Reading a nanobody interface with an MmcQ/YjbR family protein

A tryptophan in a surface loop is the landmark of this site on the target, an MmcQ/YjbR family DNA-binding protein. Around it lie helical segments and strands bearing both polar and nonpolar side chains.

Target sequence: MADDVDAIFQRLKRLTAEAGLPDVEESTSYGNPALKVGGKSFVAVKNAETIVISISLDDKEHLLEMAPDVYFQTDHYVGWPHLPVRAAVIGDEELRLRLIGAWLFRAPKKLAAGFKDQARS

Starting nanobody: ELQLVESGGGLVQAGGSLTVSCAASGFTLSSYYMGWSRQAPGKERELVAAIITSGRTYYADTVKGRFTISRDNAKNTLYLQMNSLKPEDTAMYYCAKRVIDDDWPYDYWGQGTQVTVSG

Folding the sequences together gives this model.
């Protein structure tokens, strides 16, 4: 349903705001609602069931092994630093951590360093 | 113009080996993620192997330990070495140039080469 996509996107916006992630821009990526930093998408709502996050290849492989009920992969994402997530299964606390990680993965290095410094103080 | 031309398919007995090749033109193969997919009649196309620009490789569970993807940059050619072949490996094998735009991956395919495993 279209309102499920909107609901998931509002969930993403809320969690990124609660995490204090700076310079987050609302946008689209090929018609899908997306959040961007530095002009790069770090998360998008692919459909009414699926969120796609940015993530390192090593972390992606680990999550697919440890939590296949939450995280999955289709053939076209193999080898890319993007990971499908089952929106209805992932809880807010875990999703918040993944959003922080995705933002850090895509953010310009100076911006990411500033965020890490602020989080320590 | 971009072209991917697969070759080397054929009939092989179960337990045998075969190498398929993909000659690329119109682009530098080593600058892109590349892959091999296969499609048996009445089934969905499935990714068999992939190689990314760093040289890191990925394999479907059904072929791990039996298949090896590689590339020859001087010849601009992608290879799939298939060992210990099974009748279930019978399919049309397609070379793919794998691209992504932001978070949307998609593939350009060749015409395919038929691999038939008997016995």
């Amino acid at each position: 349903m279209a309102d499920d996509v909107d609901a998931i996107f509002q969930r993403l916006k809320r969690l990124t705001a609660e995490a204090g992630l700076p310079d987050v821009e609302e946008s689209t990526s090929y018609g899908n609602p997306a959040l961007k930093v530095g002009g790069k998408s770090f998360v998008a709502v692919k459909n009414a069931e699926t969120i796609v996050i940015s993530i390192s290849l090593d972390d992606k492989e680990h999550l697919l092994e440890m939590a296949p009920d939450v995280y999955f992969q289709t053939d076209h994402y193999v080898g890319w630093p993007h990971l499908p997530v089952r929106a209805a299964v992932i809880g807010d606390e875990e999703l918040r951590l993944r959003l922080i990680g995705a933002w850090l993965f895509r953010a310009p290095k100076k911006l990411a360093a500033g965020f890490k410094d602020q989080a320590r103080s | 113009e971009l072209q991917l031309v697969e070759s080397g398919g054929g009939l092989v007995q179960a337990g045998g080996s075969l190498t398929v090749s993909c000659a690329a033109s119109g682009f530098t193969l080593s600058s892109y993620y590349m892959g091999w997919s296969r499609q048996a009649p009445g089934k969905e196309r499935e990714l068999v192997a992939a190689i990314i620009t760093s040289g890191r490789t990925y394999y479907a569970d059904t072929v791990k330990g039996r298949f090896t993807i590689s590339r020859d940059n001087a010849k601009n050619t992608l290879y799939l070495q298939m060992n210990s072949l099974k009748p279930e490996d019978t399919a049309m094998y397609y070379c793919a140039k794998r691209v992504i735009d932001d978070d949307w991956p998609y593939d350009y395919w060749g015409q395919g080469t038929q691999v038939t495993v008997s016995g």

All structures and outcomes here come from computation, and none has been measured. Numbering runs sequentially along each chain, without an antibody scheme. Target residues are always marked as such, and all others belong to the binder.

At the start, CDR1 and CDR2 lie against the loop containing target Trp80, Arg56 forms salt bridges with target Asp58 and Glu61, and CDR3 reaches toward the strands. Each trial is built on and compared with the parent, the best design so far.

1. What does p.Asp103Ile + p.Tyr106Lys do in CDR3? Asp103 hydrogen-bonds to target Ser29 and rests against target His82, while Tyr106 has no lasting contact. Prediction: The variant scores far above the start and becomes the parent. Ile103 nestles among target Ser41, Val43, Ala44, Val52 and His82, its backbone bonding to target Tyr77. Lys106 hydrogen-bonds to target Tyr30, and Asp102 switches from target Ser29 to target Ser41. Covering nonpolar surface probably helps, though this trial cannot divide the credit.

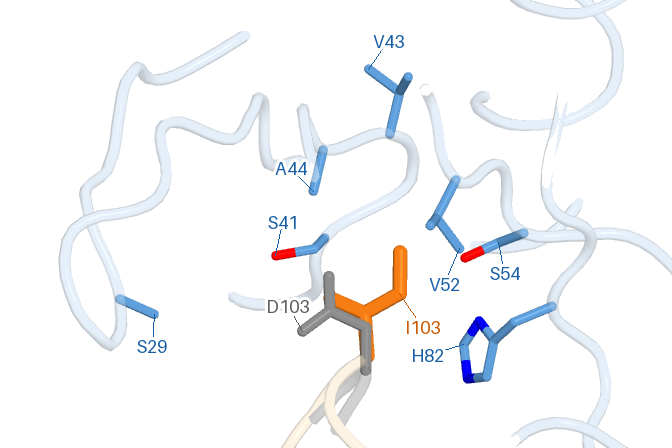
Close-up of p.Asp103Ile, with the old side chain gray, the new one orange, and target residues including Val43, Ala44 and Val52 blue. Only one of the repeated predictions is pictured each time, with dashes for its possible hydrogen bonds; some don't hold up in repeat predictions, and the text doesn't count them.

2. In CDR3, Ile100 lies against target Trp80 and His82, and Lys106 bonds to target Tyr30. How does p.Ile100Phe + p.Lys106Met fare? Prediction: It ranks far lower, with no reliable binding pose. The phenyl ring may crowd its neighbors, and methionine cannot replace lysine's hydrogen bond, but either mutation could be responsible.

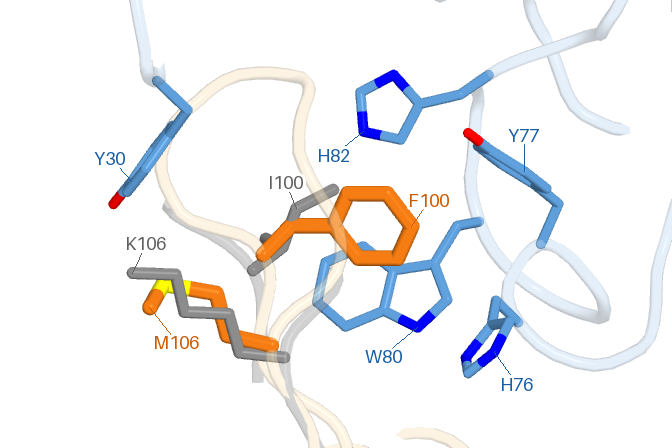
The pair p.Ile100Phe + p.Lys106Met, with target Tyr30, Trp80 and His82.

3. Asp102 in CDR3 hydrogen-bonds to the side chain and backbone of target Ser41, and through its own backbone to target His82. What follows from p.Asp102Trp? Prediction: A large predicted loss, leaving the binder's placement uncertain. A bulky indole probably cannot substitute for a small hydrogen-bond acceptor.

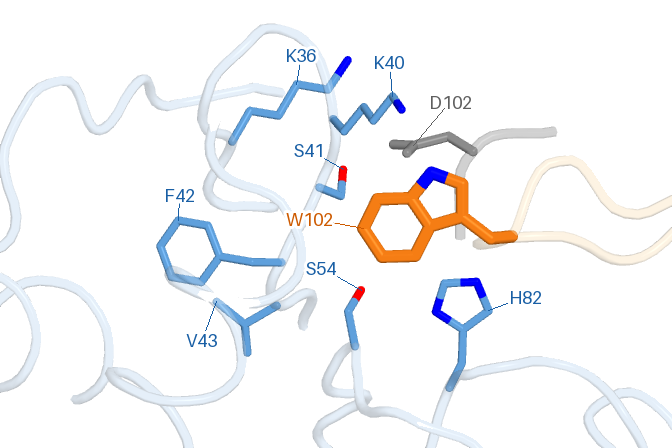
The p.Asp102Trp variant overlaid on the parent's pose, near target Ser41 and His82.

4. How does p.Asp102Glu + p.Lys106Ile compare, given that Asp102 bonds to target Ser41 and Lys106 to target Tyr30? Prediction: Predicted affinity is far lower, and no dependable pose emerges. Glutamate keeps the charge but may overshoot the serine. Its effect cannot be separated from that of Ile106.

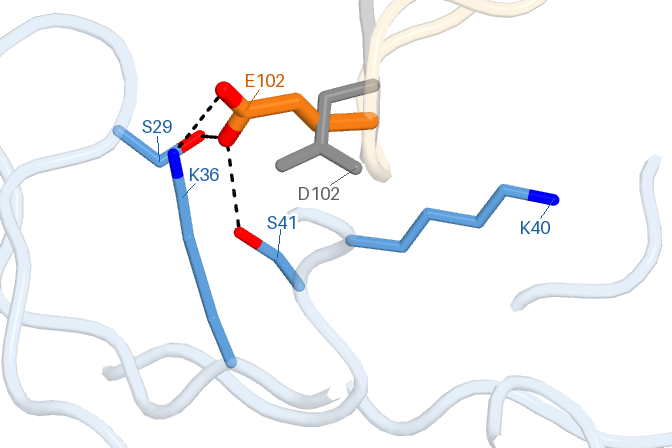
Close-up of p.Asp102Glu with target Ser29, Lys36, Lys40 and Ser41.

5. Pro105 in CDR3 sits against the rings of target His76, Tyr77 and Trp80. What is the effect of p.Pro105Ile? Prediction: It is predicted to destabilize the complex greatly, and its contacts cannot be assigned with confidence. Since isoleucine is also nonpolar, proline's compact shape or backbone restraint probably matters.

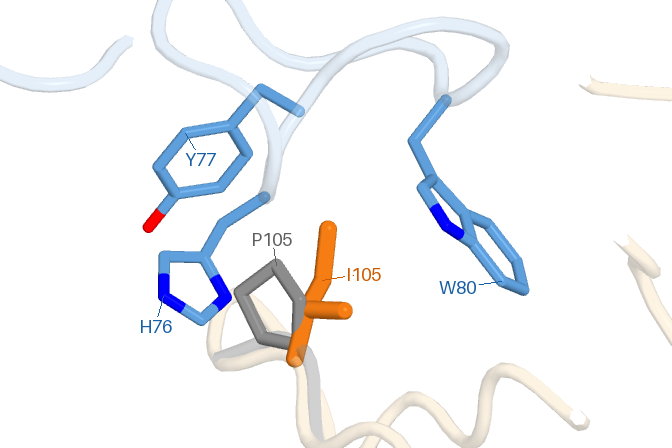
The mutation p.Pro105Ile beside target His76, Tyr77 and Trp80.

6. Ile103 covers target Val43, Ala44 and Val52, while Asp107, also in CDR3, grazes target His76. Where does p.Ile103Glu + p.Asp107Tyr rank? Prediction: It ranks far lower. Glu103 hydrogen-bonds to target Ser41, Tyr107 to the backbone of target Asp75, and Trp104 to target Ser29. However, Asp102 loses its bonds to target Ser41, and Arg98 its bond to target His76. Placing a charge on nonpolar surface may cost more than the new bonds repay, although Tyr107 could share the blame.

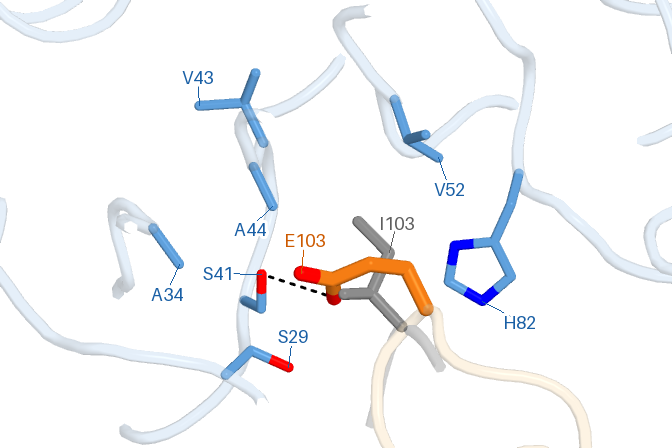
The mutation p.Ile103Glu among target Ser41, Val43, Ala44 and Val52.

7. Ile52 in CDR2 rests on target Gly79. What happens with p.Ile52Glu? Prediction: The variant scores far below the parent and lacks a trustworthy pose. A carboxylate pressed against glycine would probably shed water without finding a compensating charge.

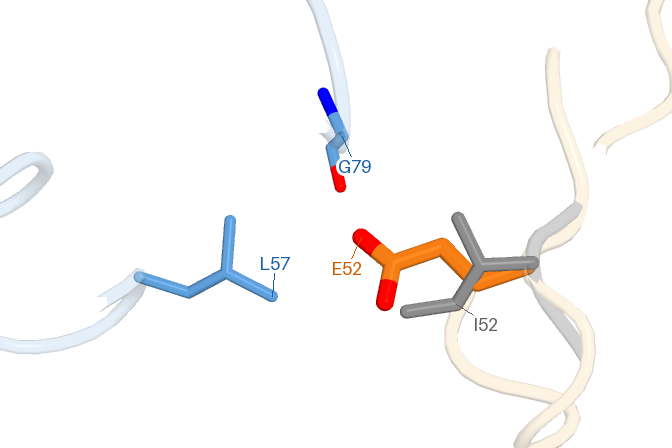
The p.Ile52Glu variant overlaid on the parent's pose, with target Leu57 and Gly79.

8. What does p.Asp102Arg do where aspartate bonds to target Ser41 and His82? Prediction: Predicted affinity is much lower, with no clear binding arrangement. Arginine is long, positive and a hydrogen-bond donor, so it seems poorly suited to aspartate's accepting role.

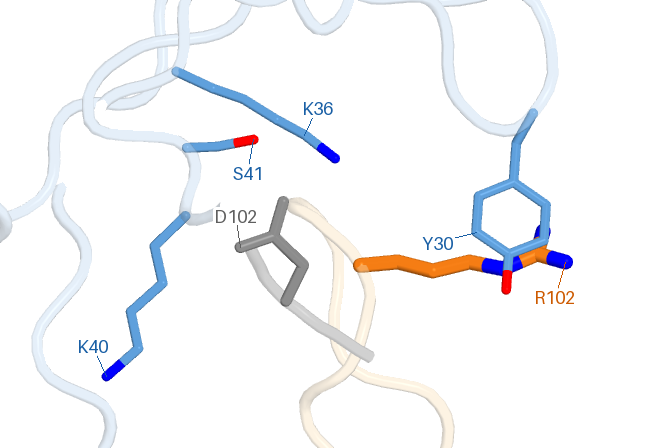
The p.Asp102Arg variant overlaid on the parent's pose, with target Lys36, Lys40 and Ser41.

9. Lys106 lies along target Tyr30 and hydrogen-bonds to it. How does p.Lys106Trp fare? Prediction: It ranks higher and becomes the parent. Trp106 only brushes target His76, and Ile100 loses contact with target His82, so the contacts do not explain the gain. An effect on the shape of CDR3 is one possibility.

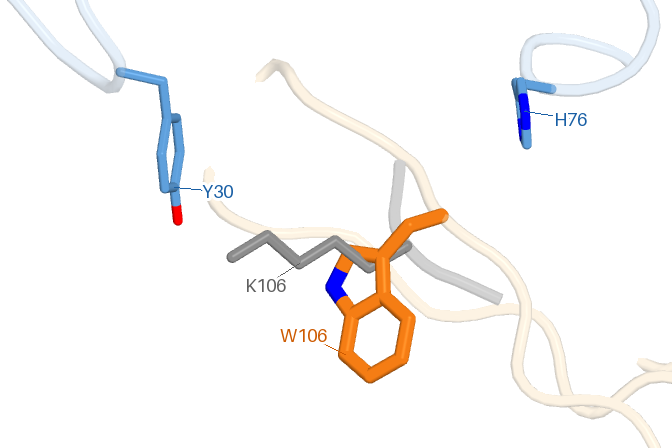
Close-up of p.Lys106Trp with target Tyr30 and His76.

10. Tyr58 in CDR2 covers target Val78 and Gly79, and Asp102 bonds to target Ser41. What comes of p.Tyr58Ala + p.Asp102Tyr? Prediction: The predicted loss is large, and the pose is unresolved. Alanine removes packing surface while tyrosine puts a ring in a compact polar position, and either could be costly.

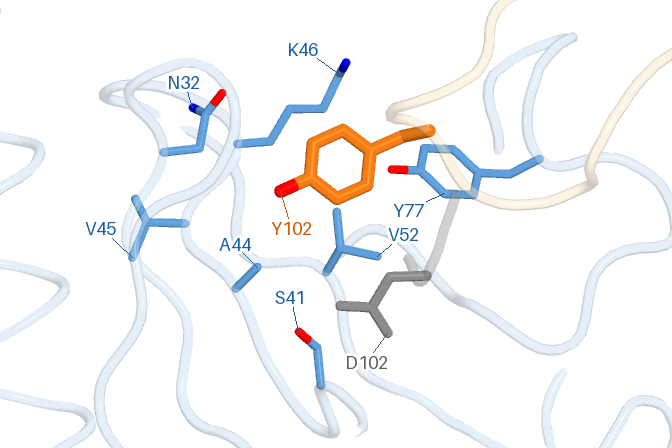
The mutation p.Asp102Tyr overlaid on the parent's pose, with target Ser41, Ala44 and Tyr77.

11. Arg98 in CDR3 hydrogen-bonds to the backbone of target Asp75, His76 and Val78. What is expected of p.Arg98Gly? Prediction: It ranks far lower, and the binder cannot be placed reliably. Glycine has no side chain to reach these backbone groups at the end of a helical segment, and it may also loosen CDR3.

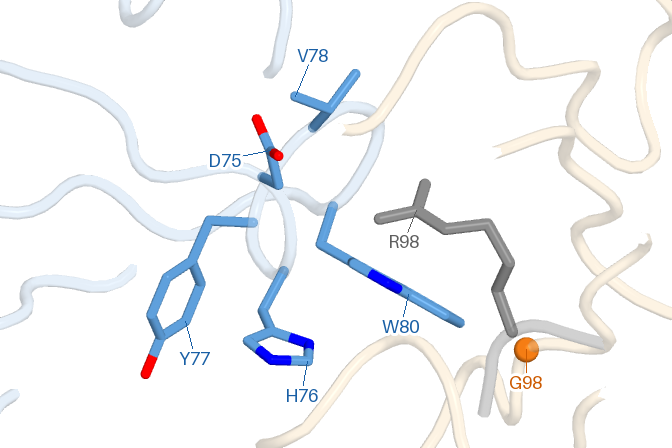
The p.Arg98Gly variant overlaid on the parent's pose, with target Asp75, His76 and Val78.

12. What if p.Arg98Tyr replaces the same arginine, with its bonds to the target backbone? Prediction: This scores far below the parent, again without a credible pose. Bulk and a hydroxyl apparently cannot stand in for a positive guanidinium group able to span neighboring carbonyls.

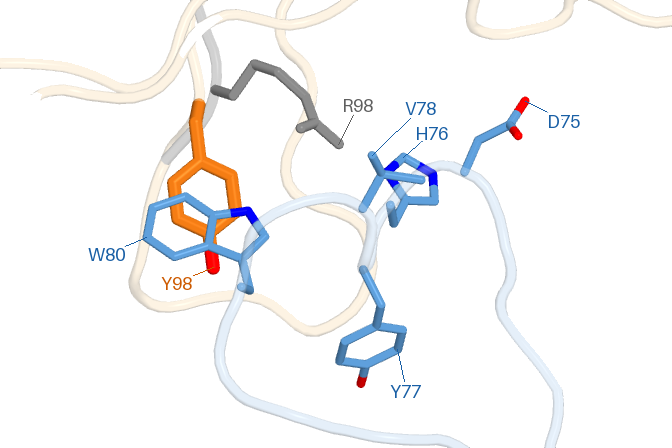
The p.Arg98Tyr variant overlaid on the parent's pose, with target Asp75, His76 and Val78.

13. Tyr33 in CDR1 leans on target Gly79 and Trp80. How does p.Tyr33Asn compare? Prediction: It is predicted to stabilize the complex and is carried forward as the parent. Asn33 still meets target Trp80 but no longer target Gly79. A smaller residue may fit more easily beside the indole, though the contacts alone give no clear reason.

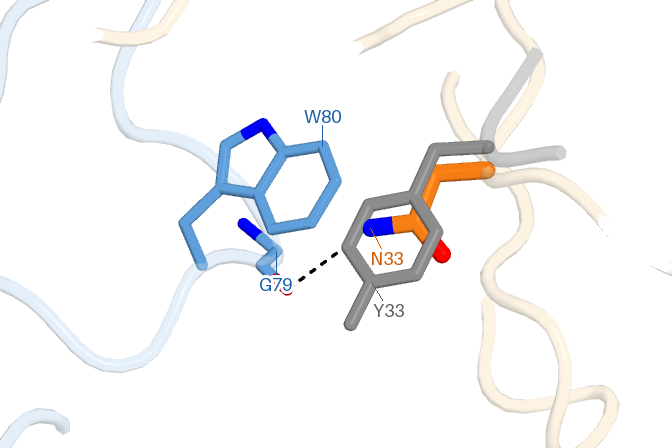
The mutation p.Tyr33Asn beside target Gly79 and Trp80.

14. What does p.Pro105Gln do where proline meets target His76, Tyr77 and Trp80? Prediction: Predicted affinity is far lower. Gln105 keeps those neighbors and hydrogen-bonds to target His82, but Asp102 loses its backbone bond to that histidine, and Arg98 its bond to target His76. This suggests that proline holds the loop in register for other residues.

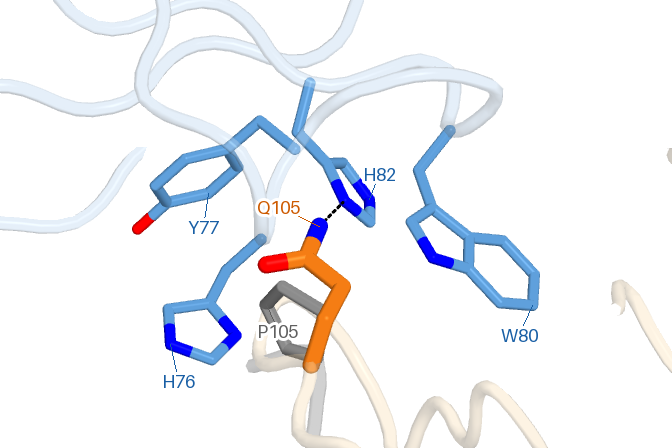
Close-up of p.Pro105Gln with target His76, Tyr77, Trp80 and His82.

15. Ile103 sits among target Ser41, Val43, Ala44, Val52 and His82. What results when p.Ile103Asp restores the starting residue? Prediction: The variant ranks lower. Asp103 gives up that packing for a hydrogen bond to target Ser29, and Arg98, Asp102 and Trp104 also lose contacts. This trial isolates a benefit from isoleucine, probably through burial of nonpolar surface.

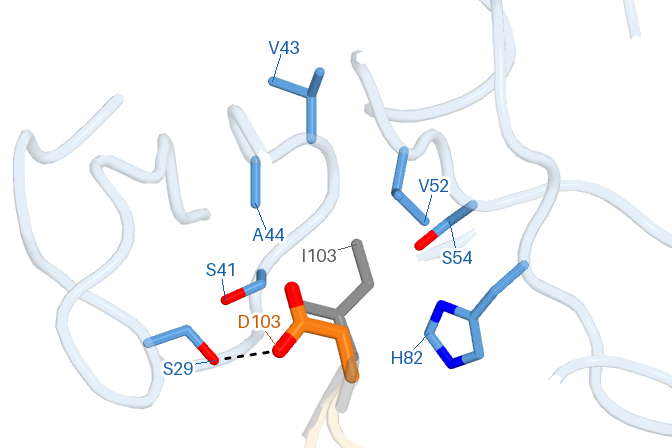
The mutation p.Ile103Asp with target Ser29, Val43, Ala44 and Val52.

16. Arg98 bonds to the backbone of target Asp75, His76 and Val78, and Pro105 meets the nearby target rings. How does p.Arg98Lys + p.Pro105Leu fare? Prediction: A large predicted loss results. Lys98 lies against target Trp80 without arginine's bonds. Leu105 keeps the ring contacts and adds a backbone bond to target His76, but Asp102 and Ile103 lose their backbone bonds. Preserving charge and nonpolar character seems insufficient, though the two effects cannot be separated.

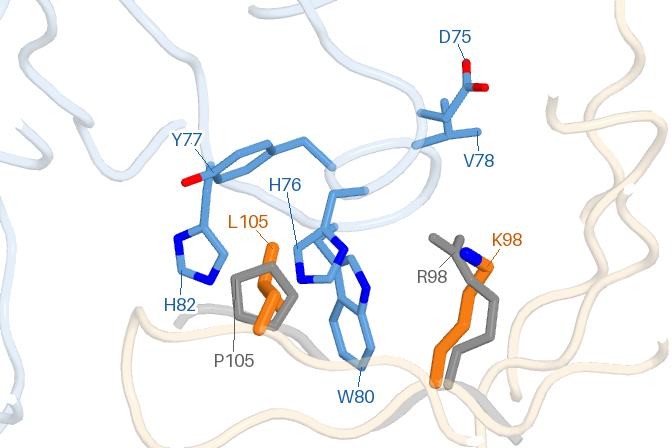
The pair p.Arg98Lys + p.Pro105Leu with target Asp75, His76, Tyr77 and Trp80.

17. Asn33 touches target Trp80, and Tyr58 covers target Val78 and Gly79. What is the effect of p.Asn33Val + p.Tyr58Trp? Prediction: The pair scores below the parent. Val33 still touches target Trp80, while Trp58 keeps only target Val78. The larger ring may fit this loop less well, but valine could also contribute.

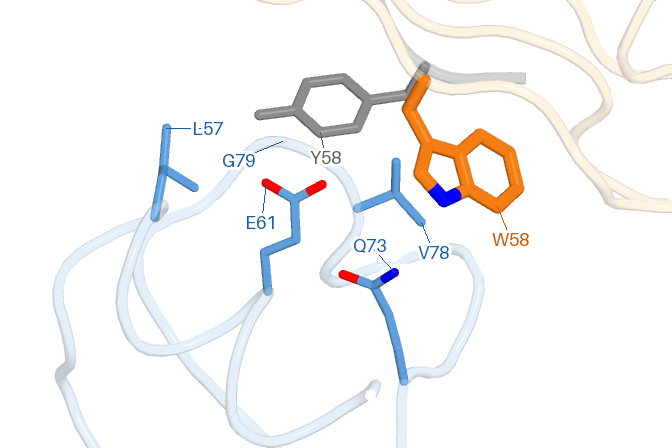
Close-up of p.Tyr58Trp with target Leu57, Val78 and Gly79.

18. What follows from p.Ile103Gly, where isoleucine covers the strands at target Val43, Ala44 and Val52? Prediction: It is predicted to destabilize the complex strongly. Gly103 only skims target Tyr77 and His82, and Asp102 shifts toward target Ser29 and Lys36, losing its bond to target His82. The isoleucine side chain probably both fills space and positions its neighbor.

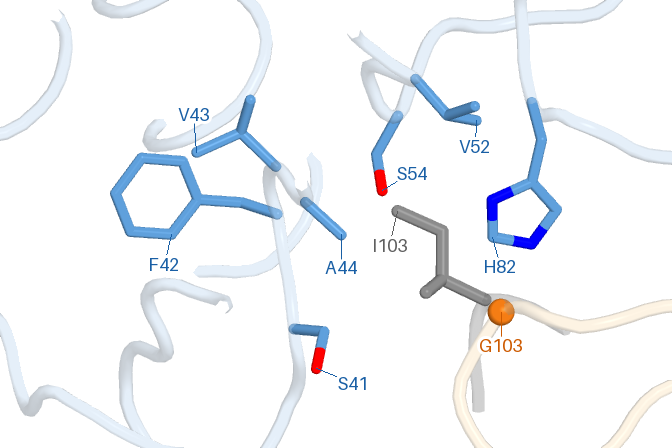
The mutation p.Ile103Gly with target Val43, Ala44, Val52 and His82.

19. Where does p.Asp102Ala rank, given aspartate's bonds to target Ser41 and His82? Prediction: It ranks far lower. Ala102 makes only glancing contact with target Ser29 and His82. Ile103 picks up target Lys46 but leaves target Ser41 and Val43, and Arg98 loses its bond to target His76. With small and large replacements both disfavored, aspartate's particular hydrogen bonds appear to anchor the loop.

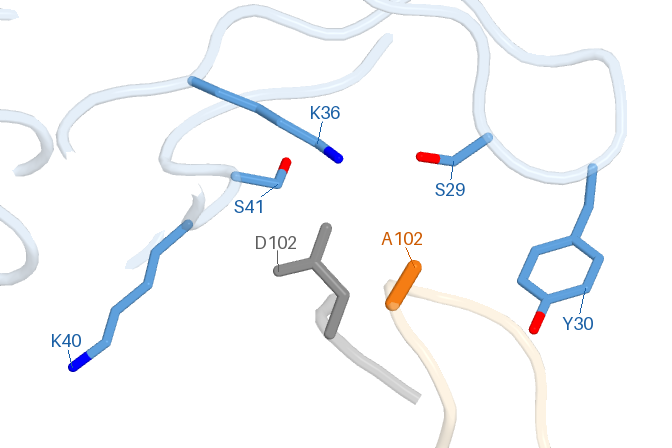
Close-up of p.Asp102Ala with target Ser29, Lys36 and Ser41.

The best design is the variant from trial 13, which carries p.Tyr33Asn + p.Asp103Ile + p.Tyr106Trp relative to the start. It ranks far higher than the start, and its interface is predicted with confidence.

Final sequence: ELQLVESGGGLVQAGGSLTVSCAASGFTLSSYNMGWSRQAPGKERELVAAIITSGRTYYADTVKGRFTISRDNAKNTLYLQMNSLKPEDTAMYYCAKRVIDDIWPWDYWGQGTQVTVSG

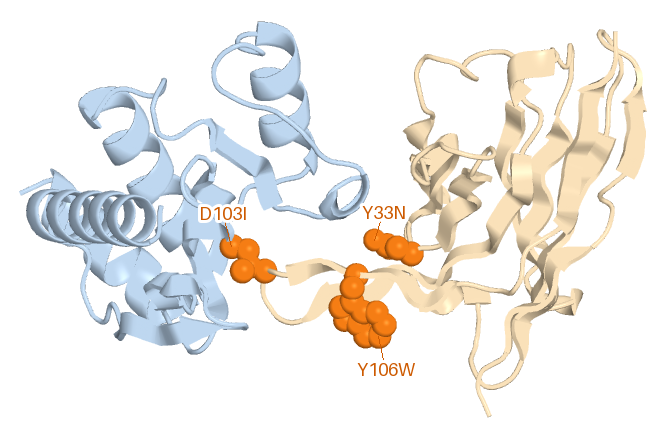
The whole final complex, with the target pale blue, the binder pale orange, and side chains that differ from the start as orange spheres.

The predictions favor an interface carried mainly by CDR3. They call for arginine at 98 to bond to the backbone of target Asp75, His76 and Val78, and aspartate at 102 to engage target Ser41. Nonpolar isoleucine suits 103, over target Val43, Ala44 and Val52, and proline suits 105, against target His76, Tyr77 and Trp80. Asparagine is preferred to tyrosine at 33, and tryptophan to lysine at 106, for less evident reasons.

Around this core, the predictions favor keeping Ile52 on target Gly79 and, more tentatively, Tyr58 and Ile100, which change only in paired mutations. Framework Leu47, along with Arg56, Asp101 and Trp104, also contacts the target, but these positions are untested. The changes to avoid are negative charge at 52 or 103, removing the side chain at 103, and replacing Arg98, Asp102 or Pro105. In these models, a new hydrogen bond is a poor trade when it disturbs the core CDR3 contacts.